# Covering a sheet and a helix on a ribosome-associated protein

The surface this binder covers on its target, a ribosome-associated protein, has two parts: a β-sheet where acidic and hydrophobic side chains sit together, and a C-terminal helix bearing leucines and aromatic rings. All structures and outcomes here come from a structural model, so they are plausible predictions that no experiment has checked.

The target: MIICTGTSSRHVMSIADHVVQESRAAGLLPLGVEGENSADWIVVDLGDVIVHVMQEESRRLYELEKLWS

The starting 79-residue minibinder: MPYLSKKEFIELVKEILEIIKKAGSDKEGLQRAKARLSYLFFRVNTYKIEDDGYKYLSKEEMIEIIEEIAKLIKEKLAQ

Modelled complex:
Amino acid sequence: MIICTGTSSRHVMSIADHVVQESRAAGLLPLGVEGENSADWIVVDLGDVIVHVMQEESRRLYELEKLWS
Amino acid sequence: MPYLSKKEFIELVKEILEIIKKAGSDKEGLQRAKARLSYLFFRVNTYKIEDDGYKYLSKEEMIEIIEEIAKLIKEKLAQ
């Protein structure tokens, strides 16, 4: 599980897009991308690893990391 | 707008529990279950919960179920 933080919806979208582009360049086609509409929390499913791209406010609100602490 | 029905939630929980059962003490399998559970947690928090009449199950109860499964995975990973 990988967690990235963006400072805005646009920044979160940009980070997720870079993850997708880098994965494709490496020959790993993403299995899915979800959450782009609101862009407060985007998930990029790479199969063996899942990337969570979140605004700082969303990280505090949903407490994803506390699930595993 | 993506939706998550109560039936779909239960089916995904069953799939994750089967991954854990098949993994036993295999850490790679348990890490896969962890990844799948974190994805379900994303959906519960961000999707619209559809009342399909399947079962009385609140969002808070869905989160409690996820937390109990996370505890199970953490216990097995610590062995």

The binder's second helix crosses the target's sheet at Glu34, Trp41, Val43, Asp45 and Ile50, and joins the third helix in contacting target Leu67 and Trp68. Mutations always refer to the binder, and each variant is compared with the template, the best design so far.

## Across the second and third helices

What does K6R+K34L+A35S do? Binder Lys6, in helix 1, has no steady contact, while in helix 2 Lys34 rests on target Trp68 and Ala35 on target Ile50. Predicted binding improves, and this becomes the template. Ser35 adds a hydrogen bond to the target's Met1 backbone, Leu34 only grazes the terminal helix, and Arg6 stays free. Binder Arg32 now meets target Asp48, and binder Ser38 moves its hydrogen bond from target Trp68 to His52. Helix 2 may be better seated, though no single mutation can take credit.

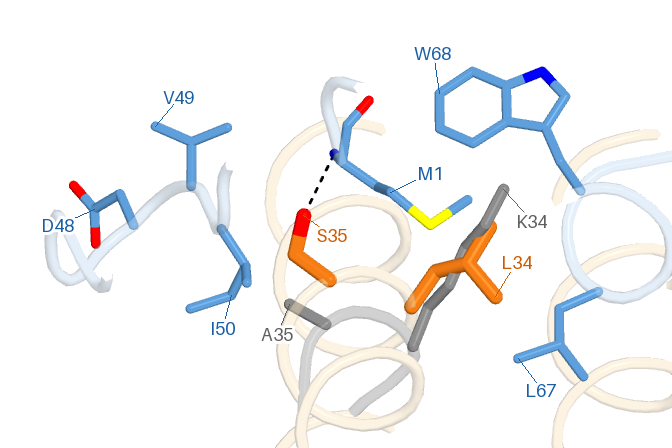
A35S and K34L near target Met1, Ile50 and Trp68, with old side chains gray, new ones orange and target residues blue. Throughout, dashed lines are the polar contacts of just the one model drawn; only those that persist from model to model count as bonds in the text.

How about R32Q+F41Y+I66V+E67G? Binder Arg32 touches target Asp48, Phe41 nestles among target Trp41, Leu64 and Leu67, and Ile66 and, faintly, Glu67 reach that same Leu67. The set is predicted to impair binding severely. No reliable placement emerges, perhaps because it puts a hydroxyl in a greasy site while trimming other contacts.

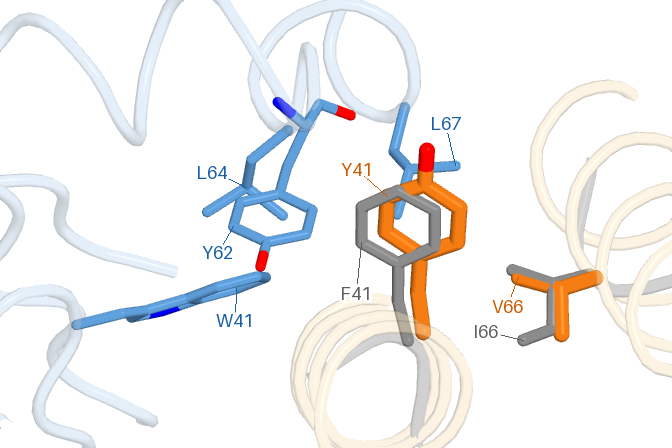
F41Y and I66V beside target Trp41, Leu64 and Leu67.

What happens with F42I+E67D+K74R? Binder Phe42 covers target Glu34, Trp41 and Val43, Glu67 is peripheral, and Lys74 hydrogen-bonds to the target backbone at Leu67 and Ser69. Modelled binding is greatly impaired, leaving the new contacts uncertain. Charges are conserved, so shape is a likely cause: branched isoleucine cannot reproduce a broad, flat ring.

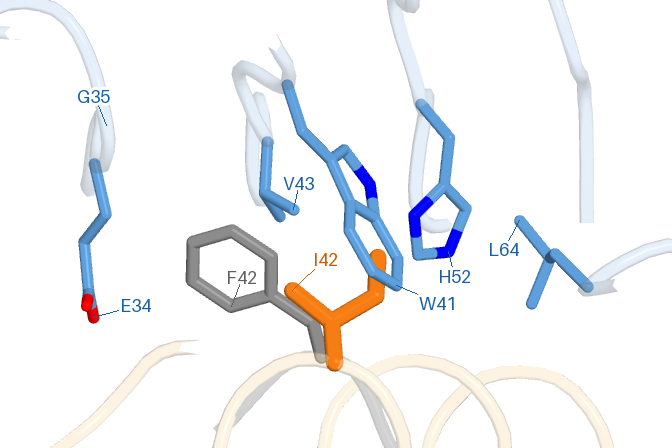
F42I over target Glu34, Trp41 and Val43.

And R32E+T46V+E67I+A70L? Binder Arg32 and Thr46 touch target Asp48 and Trp41 respectively, while Glu67 and Ala70 face target Leu67. Expected binding is sharply impaired, with no clear docking arrangement. Repulsion between the new Glu32 and target Asp48 is one possible contributor.

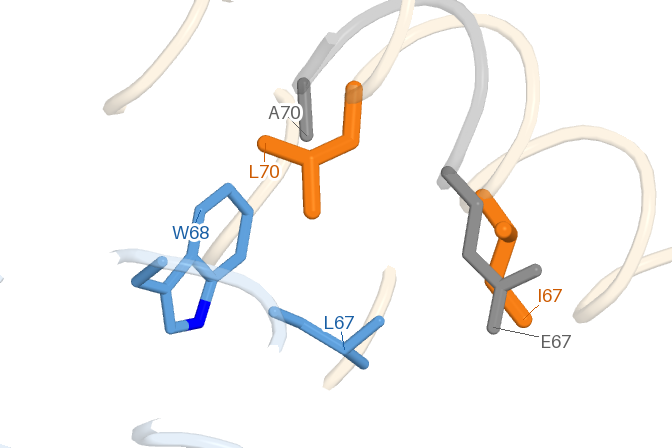
A70L and E67I next to target Leu67 and Trp68.

## The ends of the second helix

What does R32Q do alone, at the binder's contact with target Asp48? It is predicted to impair binding heavily. The model cannot settle on a complex, suggesting that a neutral amide is a poor substitute for a positive charge beside this acidic loop.

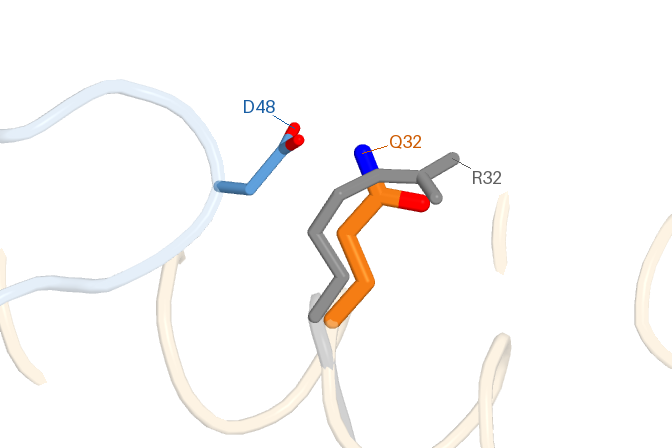
R32Q beside target Asp48.

How does R32K fare against the same aspartate? Lysine also greatly impairs predicted binding and leaves the placement unresolved. Charge alone seems insufficient, so arginine's reach or its flat guanidinium group may matter.

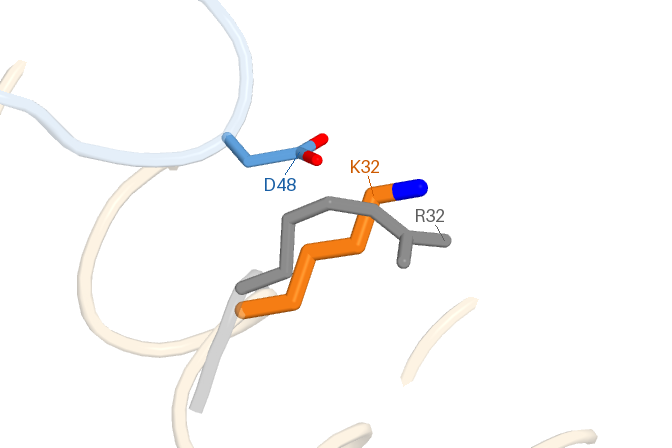
R32K beside target Asp48.

At the other end, where binder Thr46 leans on target Trp41, what comes of T46M? Computed binding is essentially unchanged, and the template stays. Methionine keeps that contact and also reaches target Tyr62, but ordering its flexible side chain may cancel the benefit.

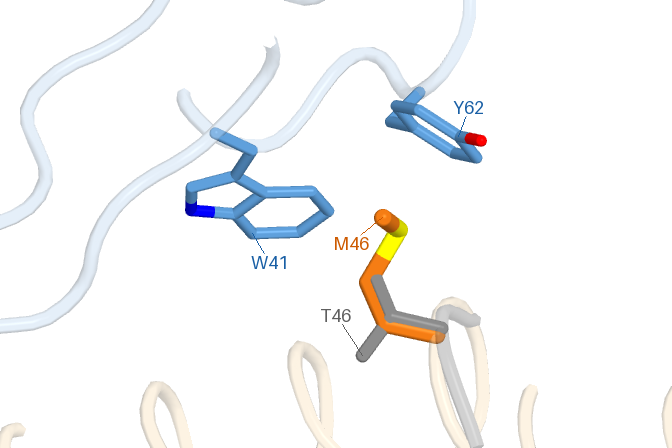
T46M with target Trp41 and Tyr62.

## Over the sheet and its acidic edge

What follows from Y39F+F42S+E67N+K74R? Binder Tyr39 hydrogen-bonds to target Glu34 and lies across target Val43, Asp45 and Ile50. Binder Phe42 also covers the sheet, while Glu67 and Lys74 face the terminal helix. The prediction is badly impaired binding, without a dependable structure. Losing tyrosine's hydroxyl could contribute, but shrinking Phe42 to serine removes far more packing surface.

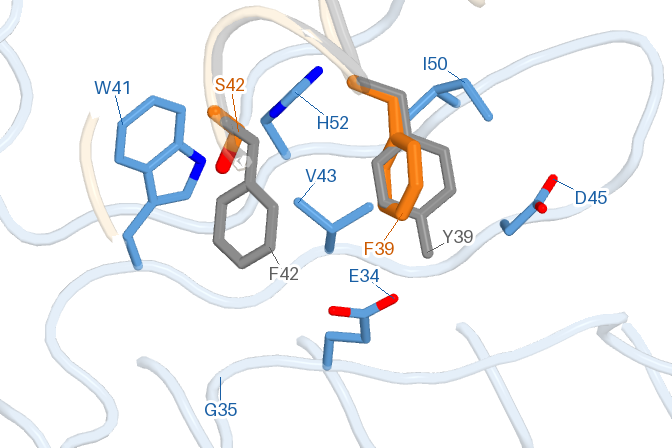
Y39F and F42S over target Glu34, Trp41, Val43 and Asp45.

What about E15A+Y39K+E67L+A70V? Binder Glu15 has no steady partner, Tyr39 sits on the sheet, and Glu67 and Ala70 border target Leu67. This combination is predicted to improve binding greatly and becomes the template. Lys39 forms salt bridges with target Glu34 and Asp45, the binder's Leu67 meets the target's Leu67, and Val70 contacts target Trp68. Binder Leu34 gains a backbone hydrogen bond to that tryptophan, and binder Arg36 bonds to the target's Gly47 backbone. Better charge matching, a greasier helix 3 or both could explain the gain.

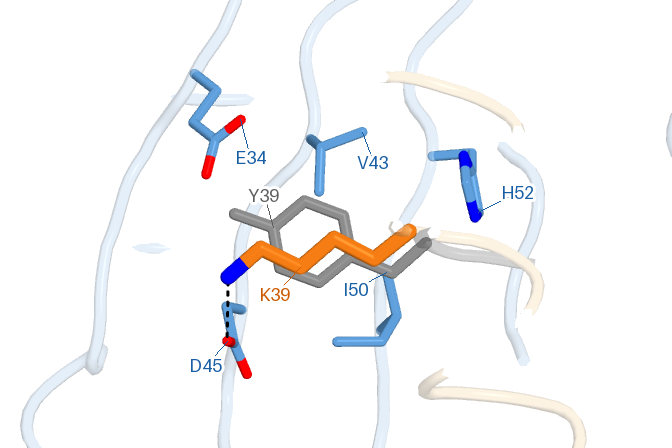
Y39K among target Glu34, Asp45 and Ile50.

Where does R36W+F42G lead? Binder Arg36 pairs with target Asp45 as well as bonding to Gly47, and binder Phe42 still covers the sheet. Binding is strongly impaired in the model, which finds no convincing fit. Both sets of contacts are probably lost, and glycine may also loosen the helix.

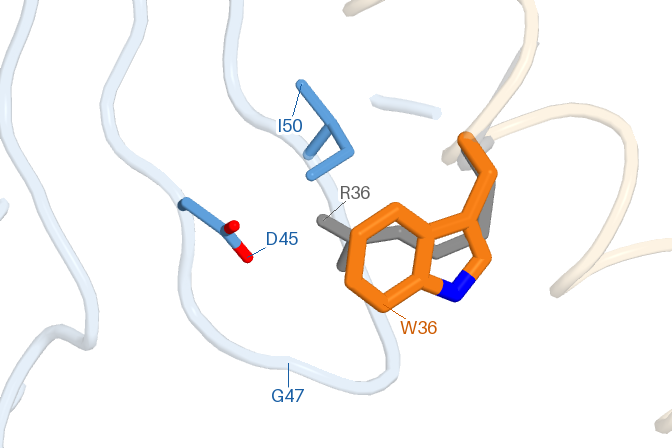
R36W near target Asp45, Gly47 and Ile50.

What if R36E alone changes that partner of target Asp45 and Gly47? Predicted binding is drastically impaired, and the binder's position becomes uncertain. Glutamate would face another acid, and its carboxylate cannot donate a hydrogen bond to the backbone.

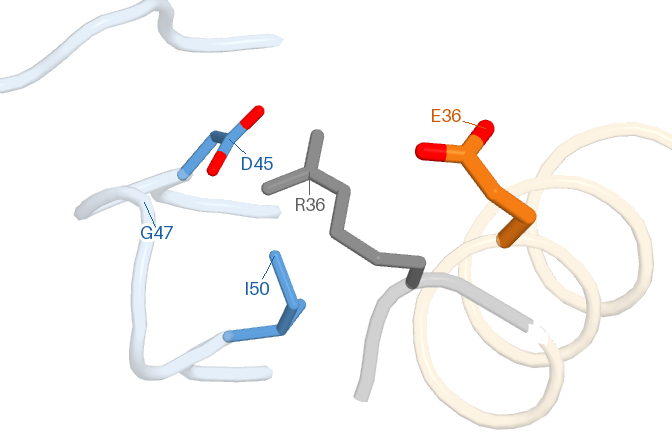
R36E near target Asp45 and Gly47.

And R36L, facing those same residues? It too is expected to impair binding severely, with no trustworthy arrangement. Since leucine is neutral, repulsion cannot be the whole story here, and arginine's own polar contacts probably matter.

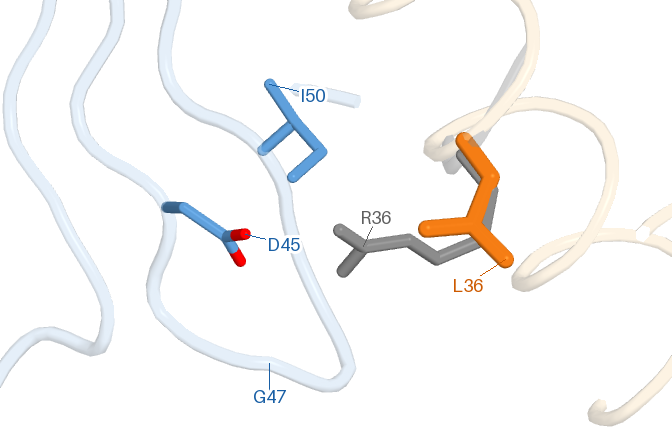
R36L near target Asp45 and Gly47.

What does K39L do where binder Lys39 bridges target Glu34 and Asp45? It improves modelled binding and joins the template. Leucine gives up the salt bridges but keeps contact with target Ile50, while binder Phe41 regains target Leu67. This position may suit a compact hydrophobic group, with lysine's salt bridges not repaying the cost of shedding water.

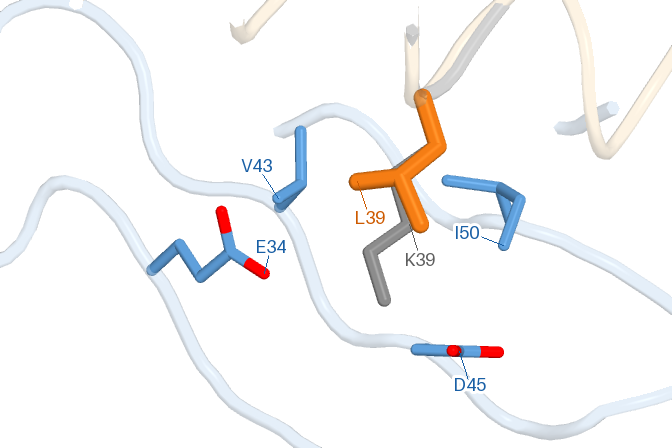
K39L among target Glu34, Val43, Asp45 and Ile50.

## The aromatic center and its surroundings

How does F41E+F42V turn out? Binder Phe41 now touches target Trp41, Leu64, Leu67 and Trp68, with its neighbor Phe42 on the sheet. The pair greatly impairs computed binding, and no well-defined complex remains. Burying a charge among hydrophobic residues is probably costly, as is shrinking the adjacent side chain.

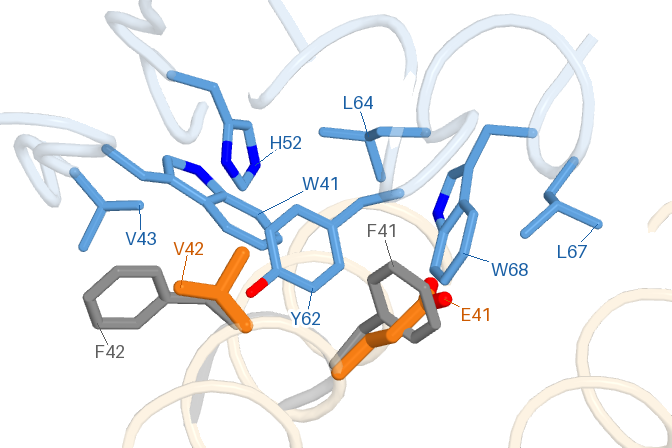
F41E and F42V facing target Trp41, Val43, Leu64 and Trp68.

What about I10H+K14N, at helix 1 positions with no steady target contact? Predicted binding improves, and both mutations enter the template. Neither new residue engages the target, so the contacts do not explain this result.

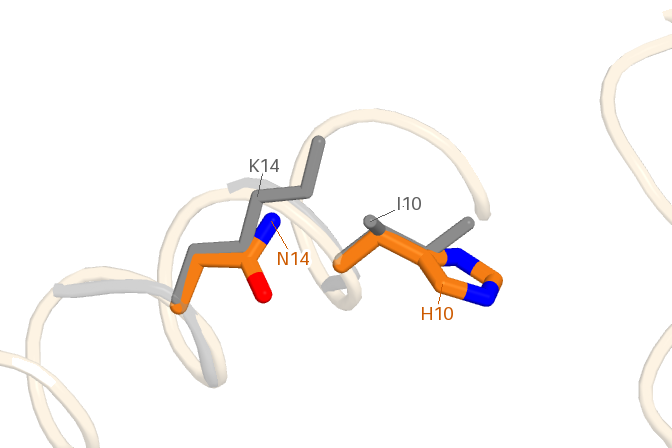
I10H and K14N, with no target residue close enough to draw.

What is the effect of L34D+F41M+R43Q+V70P? Binder Leu34, Phe41 and Val70 all touch target Trp68, and Arg43 forms a salt bridge with target Glu34. The model predicts severely impaired binding and cannot place the binder reliably. Proline may distort helix 3, while the other mutations plausibly weaken packing and charge pairing.

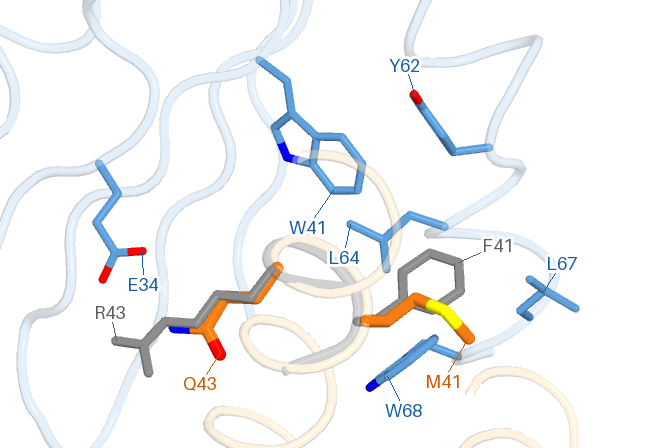
F41M and R43Q with target Glu34, Trp41 and Trp68.

How does S38N+F42V compare? Binder Ser38 hydrogen-bonds to target His52 and touches Met1 and Trp68, while binder Phe42 spans target Glu34, Trp41 and Val43. Expected binding is heavily impaired, with the geometry left in doubt. Asparagine may crowd serine's niche, and valine probably covers too little of the sheet.

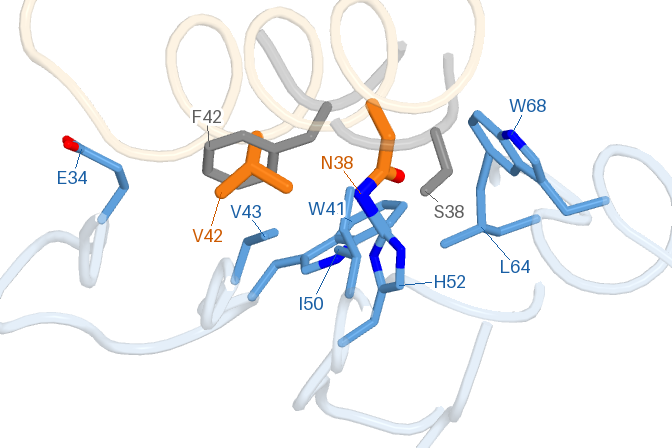
S38N and F42V near target Trp41, Val43 and His52.

What comes of L34W+S38I+L39Q+R43Y? On the binder, Leu34 and Ser38 adjoin target Trp68, Leu39 rests on target Val43 and Ile50, and Arg43 pairs with target Glu34. Together these are predicted to impair binding greatly. With no credible complex to inspect, crowding and lost polar contacts are only possible explanations.

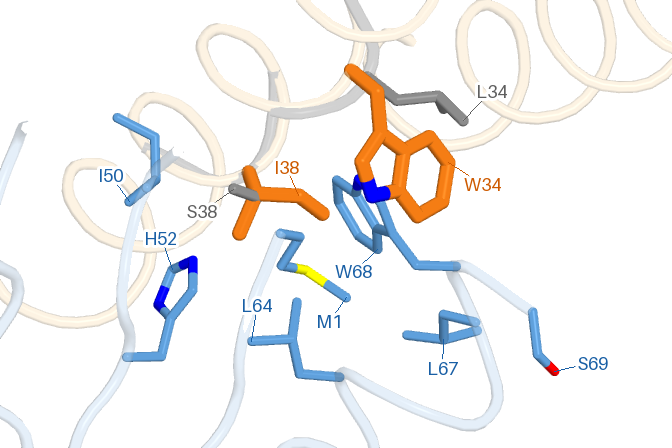
S38I and L34W near target Met1, His52 and Trp68.

## The whole interface

The best design carries K6R+I10H+K14N+E15A+K34L+A35S+Y39L+E67L+A70V, and its predicted binding is greatly improved over the start.

Its sequence: MPYLSRKEFHELVNAILEIIKKAGSDKEGLQRALSRLSLLFFRVNTYKIEDDGYKYLSKEEMIEIILEIVKLIKEKLAQ

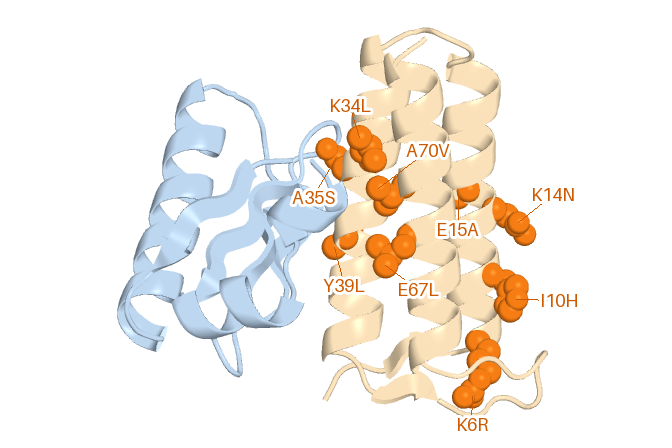
The final complex, with the target pale blue, the binder pale orange and side chains that differ from the start as orange spheres.

Along the acidic edge, the predictions favor binder arginines at 32 and 36, facing target Asp48 and Asp45. Single mutations support both, and even lysine falls short at 32. Binder Arg43 pairs with target Glu34, but is never tested alone. At binder position 39, leucine is preferred to lysine despite the nearby acids.

The remaining preferences rest on combined mutations. On the binder, they point to small, hydrogen-bonding serines at 35 and 38, phenylalanines at 41 and 42 around target Trp41, and aliphatic residues at 34, 67 and 70 against the target's terminal helix. The predictions argue against acids facing the acidic edge, charged or smaller replacements for the central rings, added bulk at 38, and helix-breaking residues along the interface.